# Shaping a nanobody interface against a Pseudomonas DUF1652 protein

A helical lysine stood out in the binding site, met by hydrophobic, hydrogen-bonding and charged side chains of the starting nanobody. It belonged to the target, a DUF1652 domain-containing protein from an unclassified Pseudomonas. Nothing here was measured experimentally: all structures and effects on binding were computational predictions.

Target sequence: MFLSALELRNIIESSFLPKRCQCTLSPDLSMTVKVYSDRETDHLDLFVTGIDAQRLNGCREIKELLVGLRSDLEHHVIEHPYSSKSKAH

Starting nanobody: QVQLVESGGGLVQPGGRLRLSCAASGFTFRIFIMQWYRQSPGTERELVAAILISVGITDYGDSVKGRFTISRDNAKTTVYLEMNSLKPEDTATYYCSAIERAVEYWGRGTQVTVSS

Co-folded model of the target and the binder:
């Protein structure tokens, strides 16, 4: 089973509703996730870069990403490059 | 209120089979991942199986690969765990879990006992 870039972005962007979330994927499959503030136009609550989309091909990897991003959002860790070591179980 | 209700547990002989069900209700957003975990007294919960609801991608714990199968129905609010070739070490409370908006929710569990 192959997970499309479109489906992956849909999962991530839908996971932060009602907050606006923009997930972008570069040609080298490096992914960036932005979660915007509810209250301040153009301000980010979360900005995570360097996510290797090629590794997001299973339930474990996607769950780890989502839970880690939620944790960062809740603990006000606004901007950082992605590291699975800090989110690994 | 979000609820996950497990069913289908019971007593079965070694080599037998069971089918567990988990019905999800009360969610207002899409559930993307559903999982089965299990726990025996004095141990930590361990992952048994997981499924990415939208596309059907699955993952399994090493000890159950080839014997257990997770599946979903078309409504994507219920998942199943088909357990074949059951062994005494599969005895545990089996918990359903769902991820909604990056938050984990848990059911109350259903007991599976494999004993002759």
């Amino acid at each position: 089973m192959f997970l499309s870039a479109l489906e992956l972005r849909n999962i991530i962007e839908s996971s932060f509703l009602p907050k606006r979330c923009q997930c972008t994927l570069s040609p080298d499959l490096s992914m960036t996730v932005k979660v915007y503030s509810d209250r301040e136009t153009d301000h980010l609550d979360l900005f995570v870069t360097g996510i290797d989309a090629q590794r997001l091909n299973g339930c474990r990897e996607i769950k780890e990403l989502l839970v880690g991003l939620r944790s960062d959002l809740e603990h006000h860790v606004i901007e950082h490059p992605y590291s699975s070591k800090s989110k690994a179980h | 209120q979000v609820q996950l209700v497990e069913s289908g547990g019971g007593l079965v002989q070694p080599g037998g089979r069971l089918r567990l069900s988990c019905a999800a209700s009360g969610f207002t957003f899409r559930i993307f991942i559903m999982q089965w975990y299990r726990q025996s007294p004095g141990t930590e919960r361990e992952l048994v199986a997981a499924i990415l609801i939208s596309v059907g991608i699955t993952d399994y714990g090493d000890s159950v690969k080839g014997r257990f199968t997770i599946s979903r129905d078309n409504a994507k609010t219920t998942v199943y765990l088909e357990m074949n070739s059951l062994k005494p070490e599969d005895t545990a409370t089996y918990y359903c879990s769902a991820i909604e908006r990056a938050v984990e929710y848990w059911g109350r569990g259903t007991q599976v006992t494999v004993s002759s």

Residues were numbered sequentially along each chain, without an antibody numbering scheme. The lysine, target K63, initially contacted binder I33, Y37 and E104. Among the binding loops, CDR1 also touched target I11, S14 and L17, CDR2 lay against the target's N-terminal residues, and CDR3 reached target L66 and R70. Each candidate was made from, and compared with, the best design so far, called the reference.

## The target loop around L17

Mutating F to Y at position 29, in CDR1, had a positive predicted effect. Both rings rested against target L17, and the added hydroxyl had no evident partner, so the contacts did not explain the gain. This candidate became the reference.

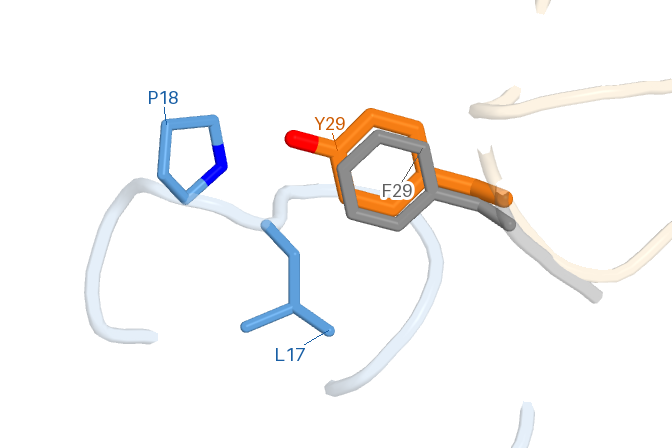
F to Y at position 29, with the old side chain in gray, the new one in orange, and target L17 and P18 in blue. In every panel, a dashed line is a polar contact in that particular model; the text goes by what most predictions agree on, which may be fewer bonds.

A candidate with R to Y at position 101, in CDR3, underperformed greatly in silico and was discarded. Arginine had lain against target S15, whereas tyrosine met L17 and P18, keeping the main-chain hydrogen bond to target R70. Binder S54 also lost its hydrogen bond to target E7, suggesting that the rigid ring disturbed the fit beyond its own loop.

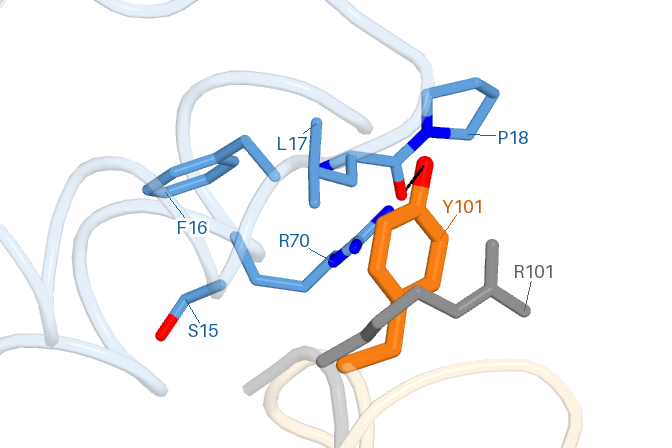
R to Y at position 101, beside target S15, F16, L17, P18 and R70.

## The surroundings of target K63

The predicted effect of I to V at position 99, in CDR3, was neutral, and isoleucine stayed. The shorter valine still reached target K63. Binder Q35 lost a hydrogen bond to that lysine, while binder D59 gained contact with target C59.

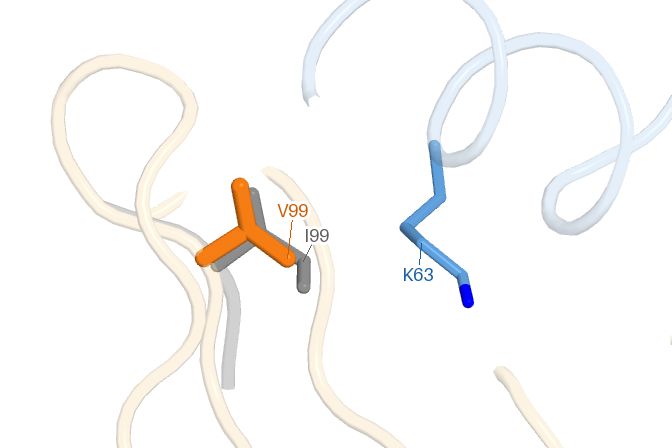
I to V at position 99, beside target K63.

In CDR1, I to V at position 33 had a strongly negative predicted effect and was dropped. Isoleucine had fitted against target I62 and K63, but valine, one carbon smaller, made no persistent contact. Binder L52 shifted from target I11 to C59, and the hydrogen bonds from binder Q35 and S54 disappeared. The reach of isoleucine probably helped seat the surrounding interface.

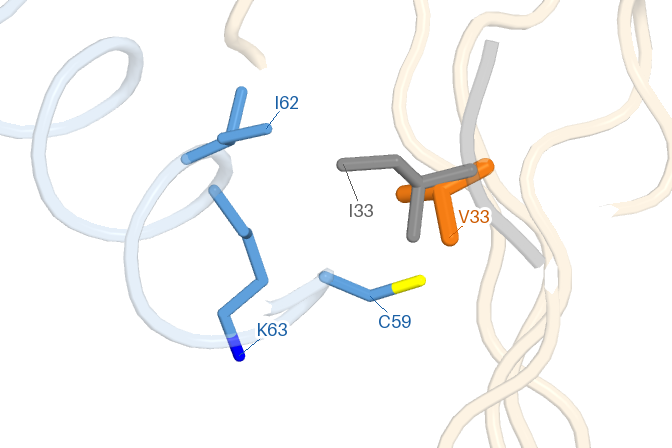
I to V at position 33, with target C59, I62 and K63.

With E to Y at position 104, in CDR3, the candidate underperformed by a wide margin in silico. Tyrosine touched target K63 but could not replace the glutamate's salt bridge, and binder I33 lost contact with target I62. The lysine's positive charge apparently called for an acidic partner, and glutamate was retained.

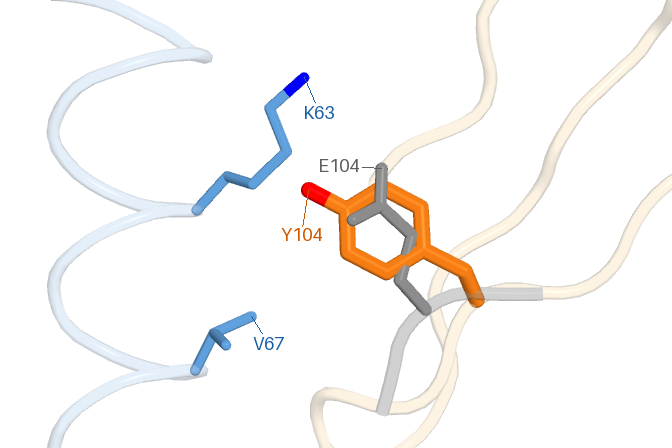
E to Y at position 104, with target K63 and V67.

## Hydrophobic contacts of CDR1 and CDR2

For Y to L at position 29, the predicted effect was large and negative, so tyrosine remained. Leucine failed to maintain the contact with target L17. Since phenylalanine and tyrosine both made it, the length and broad face of an aromatic ring seemed to matter more than hydrophobicity alone.

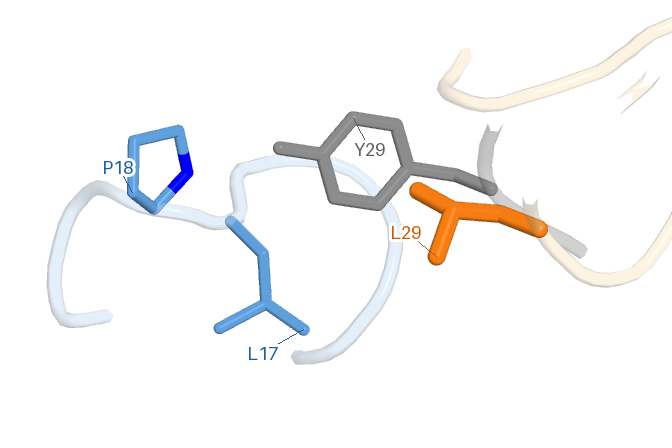
Y to L at position 29, near target L17 and P18.

The candidate carrying L to K at position 52, in CDR2, underperformed severely in silico and was set aside. Leucine had nestled against target L3 and I11, whereas the lysine variant could not be placed reliably on the target. Its contacts were therefore unknown, although the cost of burying a charge in a nonpolar patch was a plausible cause.

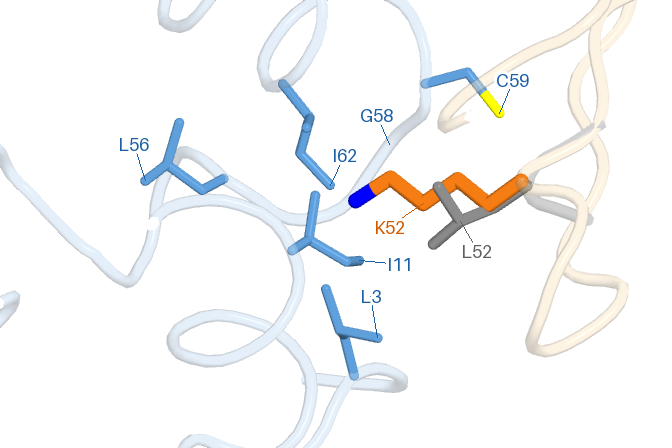
L to K at position 52, overlaid on the earlier design's pose, with target L3, I11, C59 and I62.

## The target backbone at F16 and L17

Changing R to N at position 101 gave a candidate that outperformed the reference in silico and replaced it. Asparagine gave up the contact with target S15, hydrogen-bonded to the backbone of target F16 and L17, and lay against F16. The main-chain bond to target R70 persisted, and binder A102 also gained contact with F16. A short amide, able to donate and accept hydrogen bonds, probably matched this stretch of backbone better than the bulkier arginine or tyrosine.

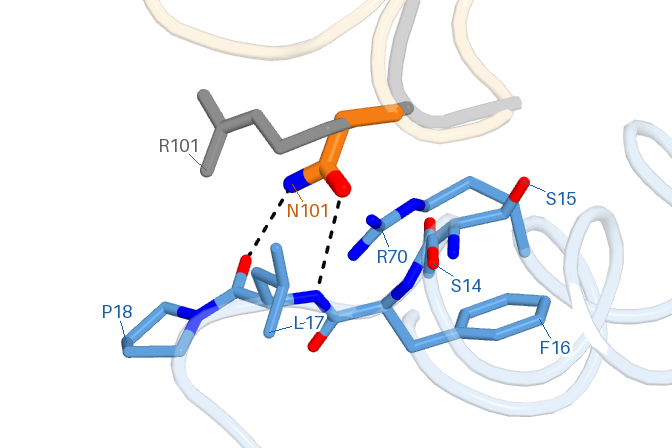
R to N at position 101, with target S14 through P18 and R70.

## The target's N-terminal region and the surface around C59

The mutation V to T at position 55, in CDR2, made no appreciable difference in silico and was not adopted. Valine had contacted target E7, while the similarly sized but polar threonine only grazed L3 and E7.

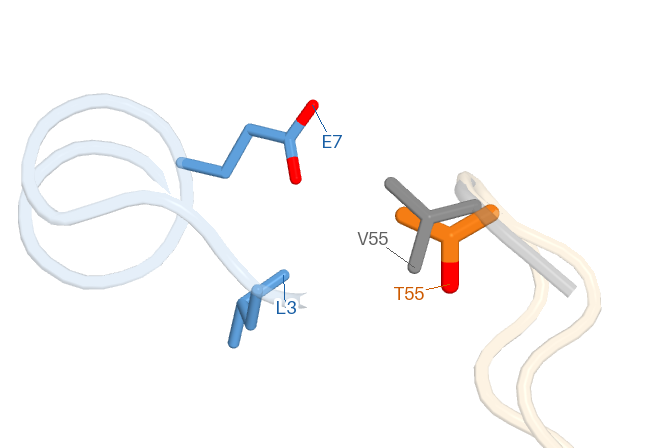
V to T at position 55, near target L3 and E7.

A negative predicted effect followed I to L at position 33, leaving the reference unchanged. Leucine kept target K63 but exchanged I62 for C59. Binder F32 and L52 moved off target S14 and I11, respectively, toward other partners, and binder S54 lost its hydrogen bond. As leucine and isoleucine are isomers, this result and the valine result together implied that both branching and size mattered.

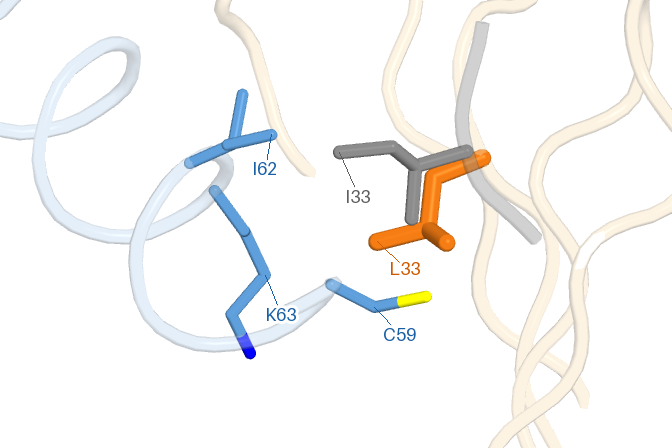
I to L at position 33, with target C59, I62 and K63.

With V to A at position 55, the candidate performed about as well as the reference in silico, and valine stayed. Alanine only brushed target L3 and E7, while binder D59 gained hydrogen bonds to the backbone of target C59 and R60. As with threonine, loosening the contact at position 55 appeared to cost little.

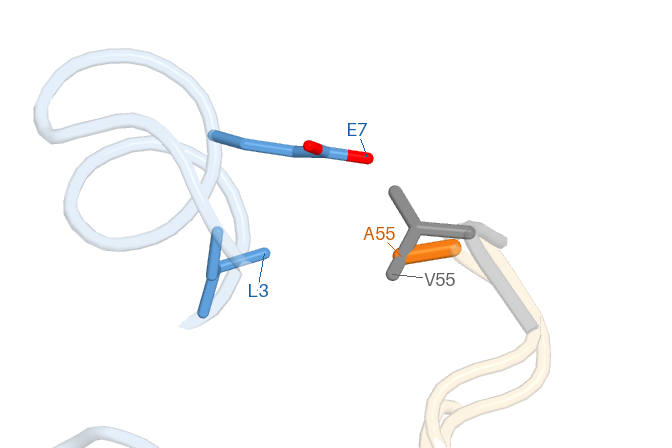
V to A at position 55, near target L3 and E7.

Further along CDR2, I to L at position 57 left the prediction essentially unchanged and was not carried forward. The side chain moved from target M1 and L3 to G58, and binder D59 came against target C59. Either arrangement seemed acceptable.

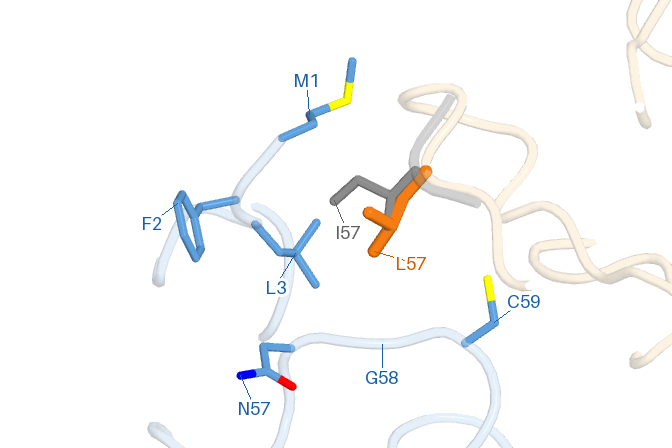
I to L at position 57, with target M1 through L3 and N57 through C59.

## CDR3 along the target helix bearing R70

The predicted effect of A to L at position 102 was strongly negative, and alanine was kept. Leucine retained target F16 and L66, added S15 and R70, and formed a main-chain hydrogen bond to R70. However, neighboring binder N101 lost its packing and hydrogen bond with target F16, along with its own bond to R70. The extra bulk may have displaced a well-seated neighbor.

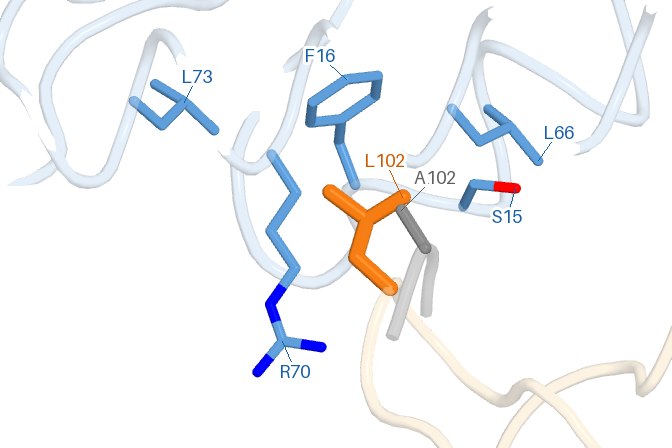
A to L at position 102, among target S15, F16, L66, R70 and L73.

A candidate combining I to M at position 57 with V to W at position 103 outperformed the reference in silico, and both mutations were carried forward. Methionine left target M1 and L3 for G58, and binder D59 gained contact with target C59. Tryptophan kept valine's contact with target R70 and extended to E74, where its broad ring could plausibly cover the long side chains. Leucine at position 57 had made a similar shift without benefit, but neither of these mutations was tested alone, so the gain could be assigned only to the pair.

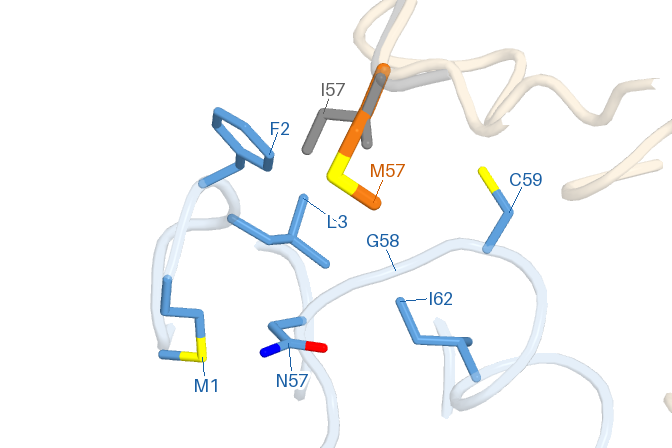
I to M at position 57, with target M1, L3, G58, C59 and I62.

Introducing I to Y at position 99 made the candidate underperform heavily in silico, and it was rejected. Tyrosine kept target K63 and added V67, but binder F32, I33 and L52 lost target S14, I62 and L3, respectively, as CDR1 picked up other contacts. Given that valine had been tolerated, the large ring probably pushed the binder out of its preferred seating.

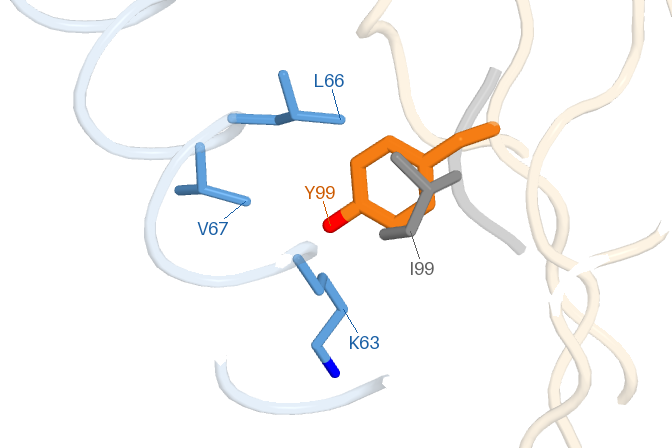
I to Y at position 99, with target K63, L66 and V67.

The mutation A to M at position 102 had a large negative predicted effect and was not retained. Methionine touched target F16, L66 and R70, as alanine did in this reference, and added a main-chain hydrogen bond to R70. Despite some new contacts elsewhere, binder N101 again lost its packing against target F16, and binder S54 its bond to target E7. Even a flexible side chain appeared too large here.

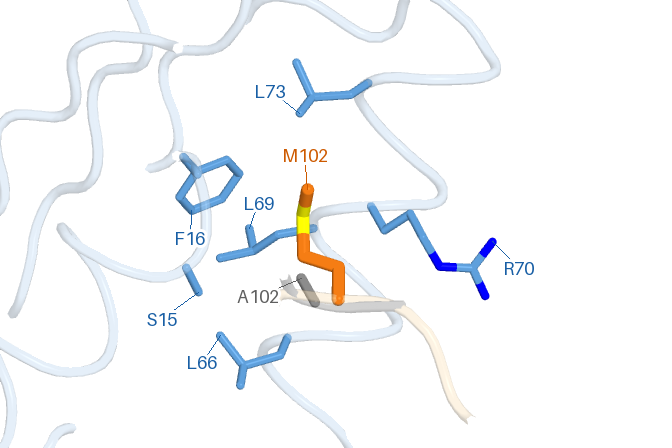
A to M at position 102, among target S15, F16, L66, L69, R70 and L73.

## CDR1 against target I11

For F to L at position 32, the predicted effect was negligible, and the reference stood. Leucine held target I11 but no longer reached S14. Binder I33 and N101 gained contacts with target C59 and L17, respectively, while binder Q35 and V55 shed packing contacts. The hydrogen bond from binder S54 to target E7 also vanished, suggesting that its loss alone did not explain the earlier setbacks.

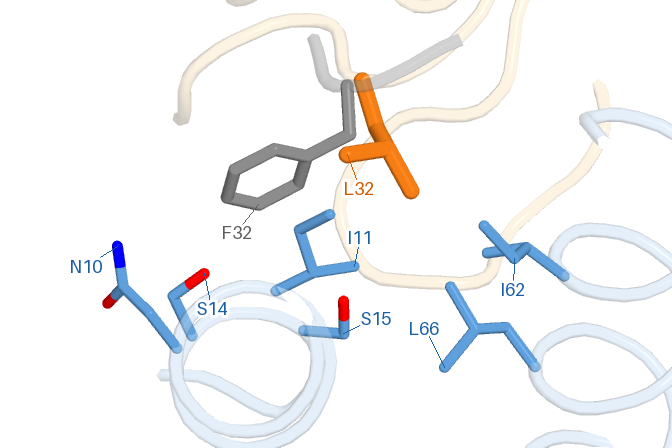
F to L at position 32, with target N10, I11, S14, S15, I62 and L66.

## The interface as a whole

The best design combined F to Y at position 29, I to M at position 57, R to N at position 101 and V to W at position 103. It far outperformed the starting nanobody in silico, and its interface was modelled with confidence.

Final nanobody: QVQLVESGGGLVQPGGRLRLSCAASGFTYRIFIMQWYRQSPGTERELVAAILISVGMTDYGDSVKGRFTISRDNAKTTVYLEMNSLKPEDTATYYCSAIENAWEYWGRGTQVTVSS

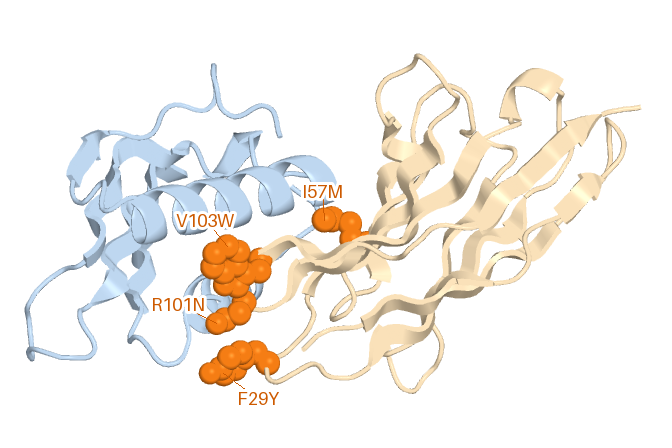
The final complex, with the target in pale blue, the binder in pale orange and the mutated side chains as orange spheres.

The predictions favored a binder that surrounded target K63 with complementary charge and closely fitted aliphatic groups: glutamate at position 104, isoleucine at 33, and isoleucine or valine at 99. They also favored leucine at 52 against target L3 and I11, an aromatic ring at 29 against target L17, preferably tyrosine, and asparagine at 101 along the target's loop backbone, with a small alanine beside it at 102. Methionine at 57 and tryptophan at 103 were favored as a pair, while positions 32 and 55 tolerated the smaller or similarly sized residues tried.

The changes to avoid, by the same predictions, were a positive charge at binder position 52, loss of the acid at 104 or the ring at 29, altered size or branching at 33, and large side chains at 99, 101 or 102. At these CDR3 positions, bulky replacements touched more of the target but appeared to unsettle the contacts already in place.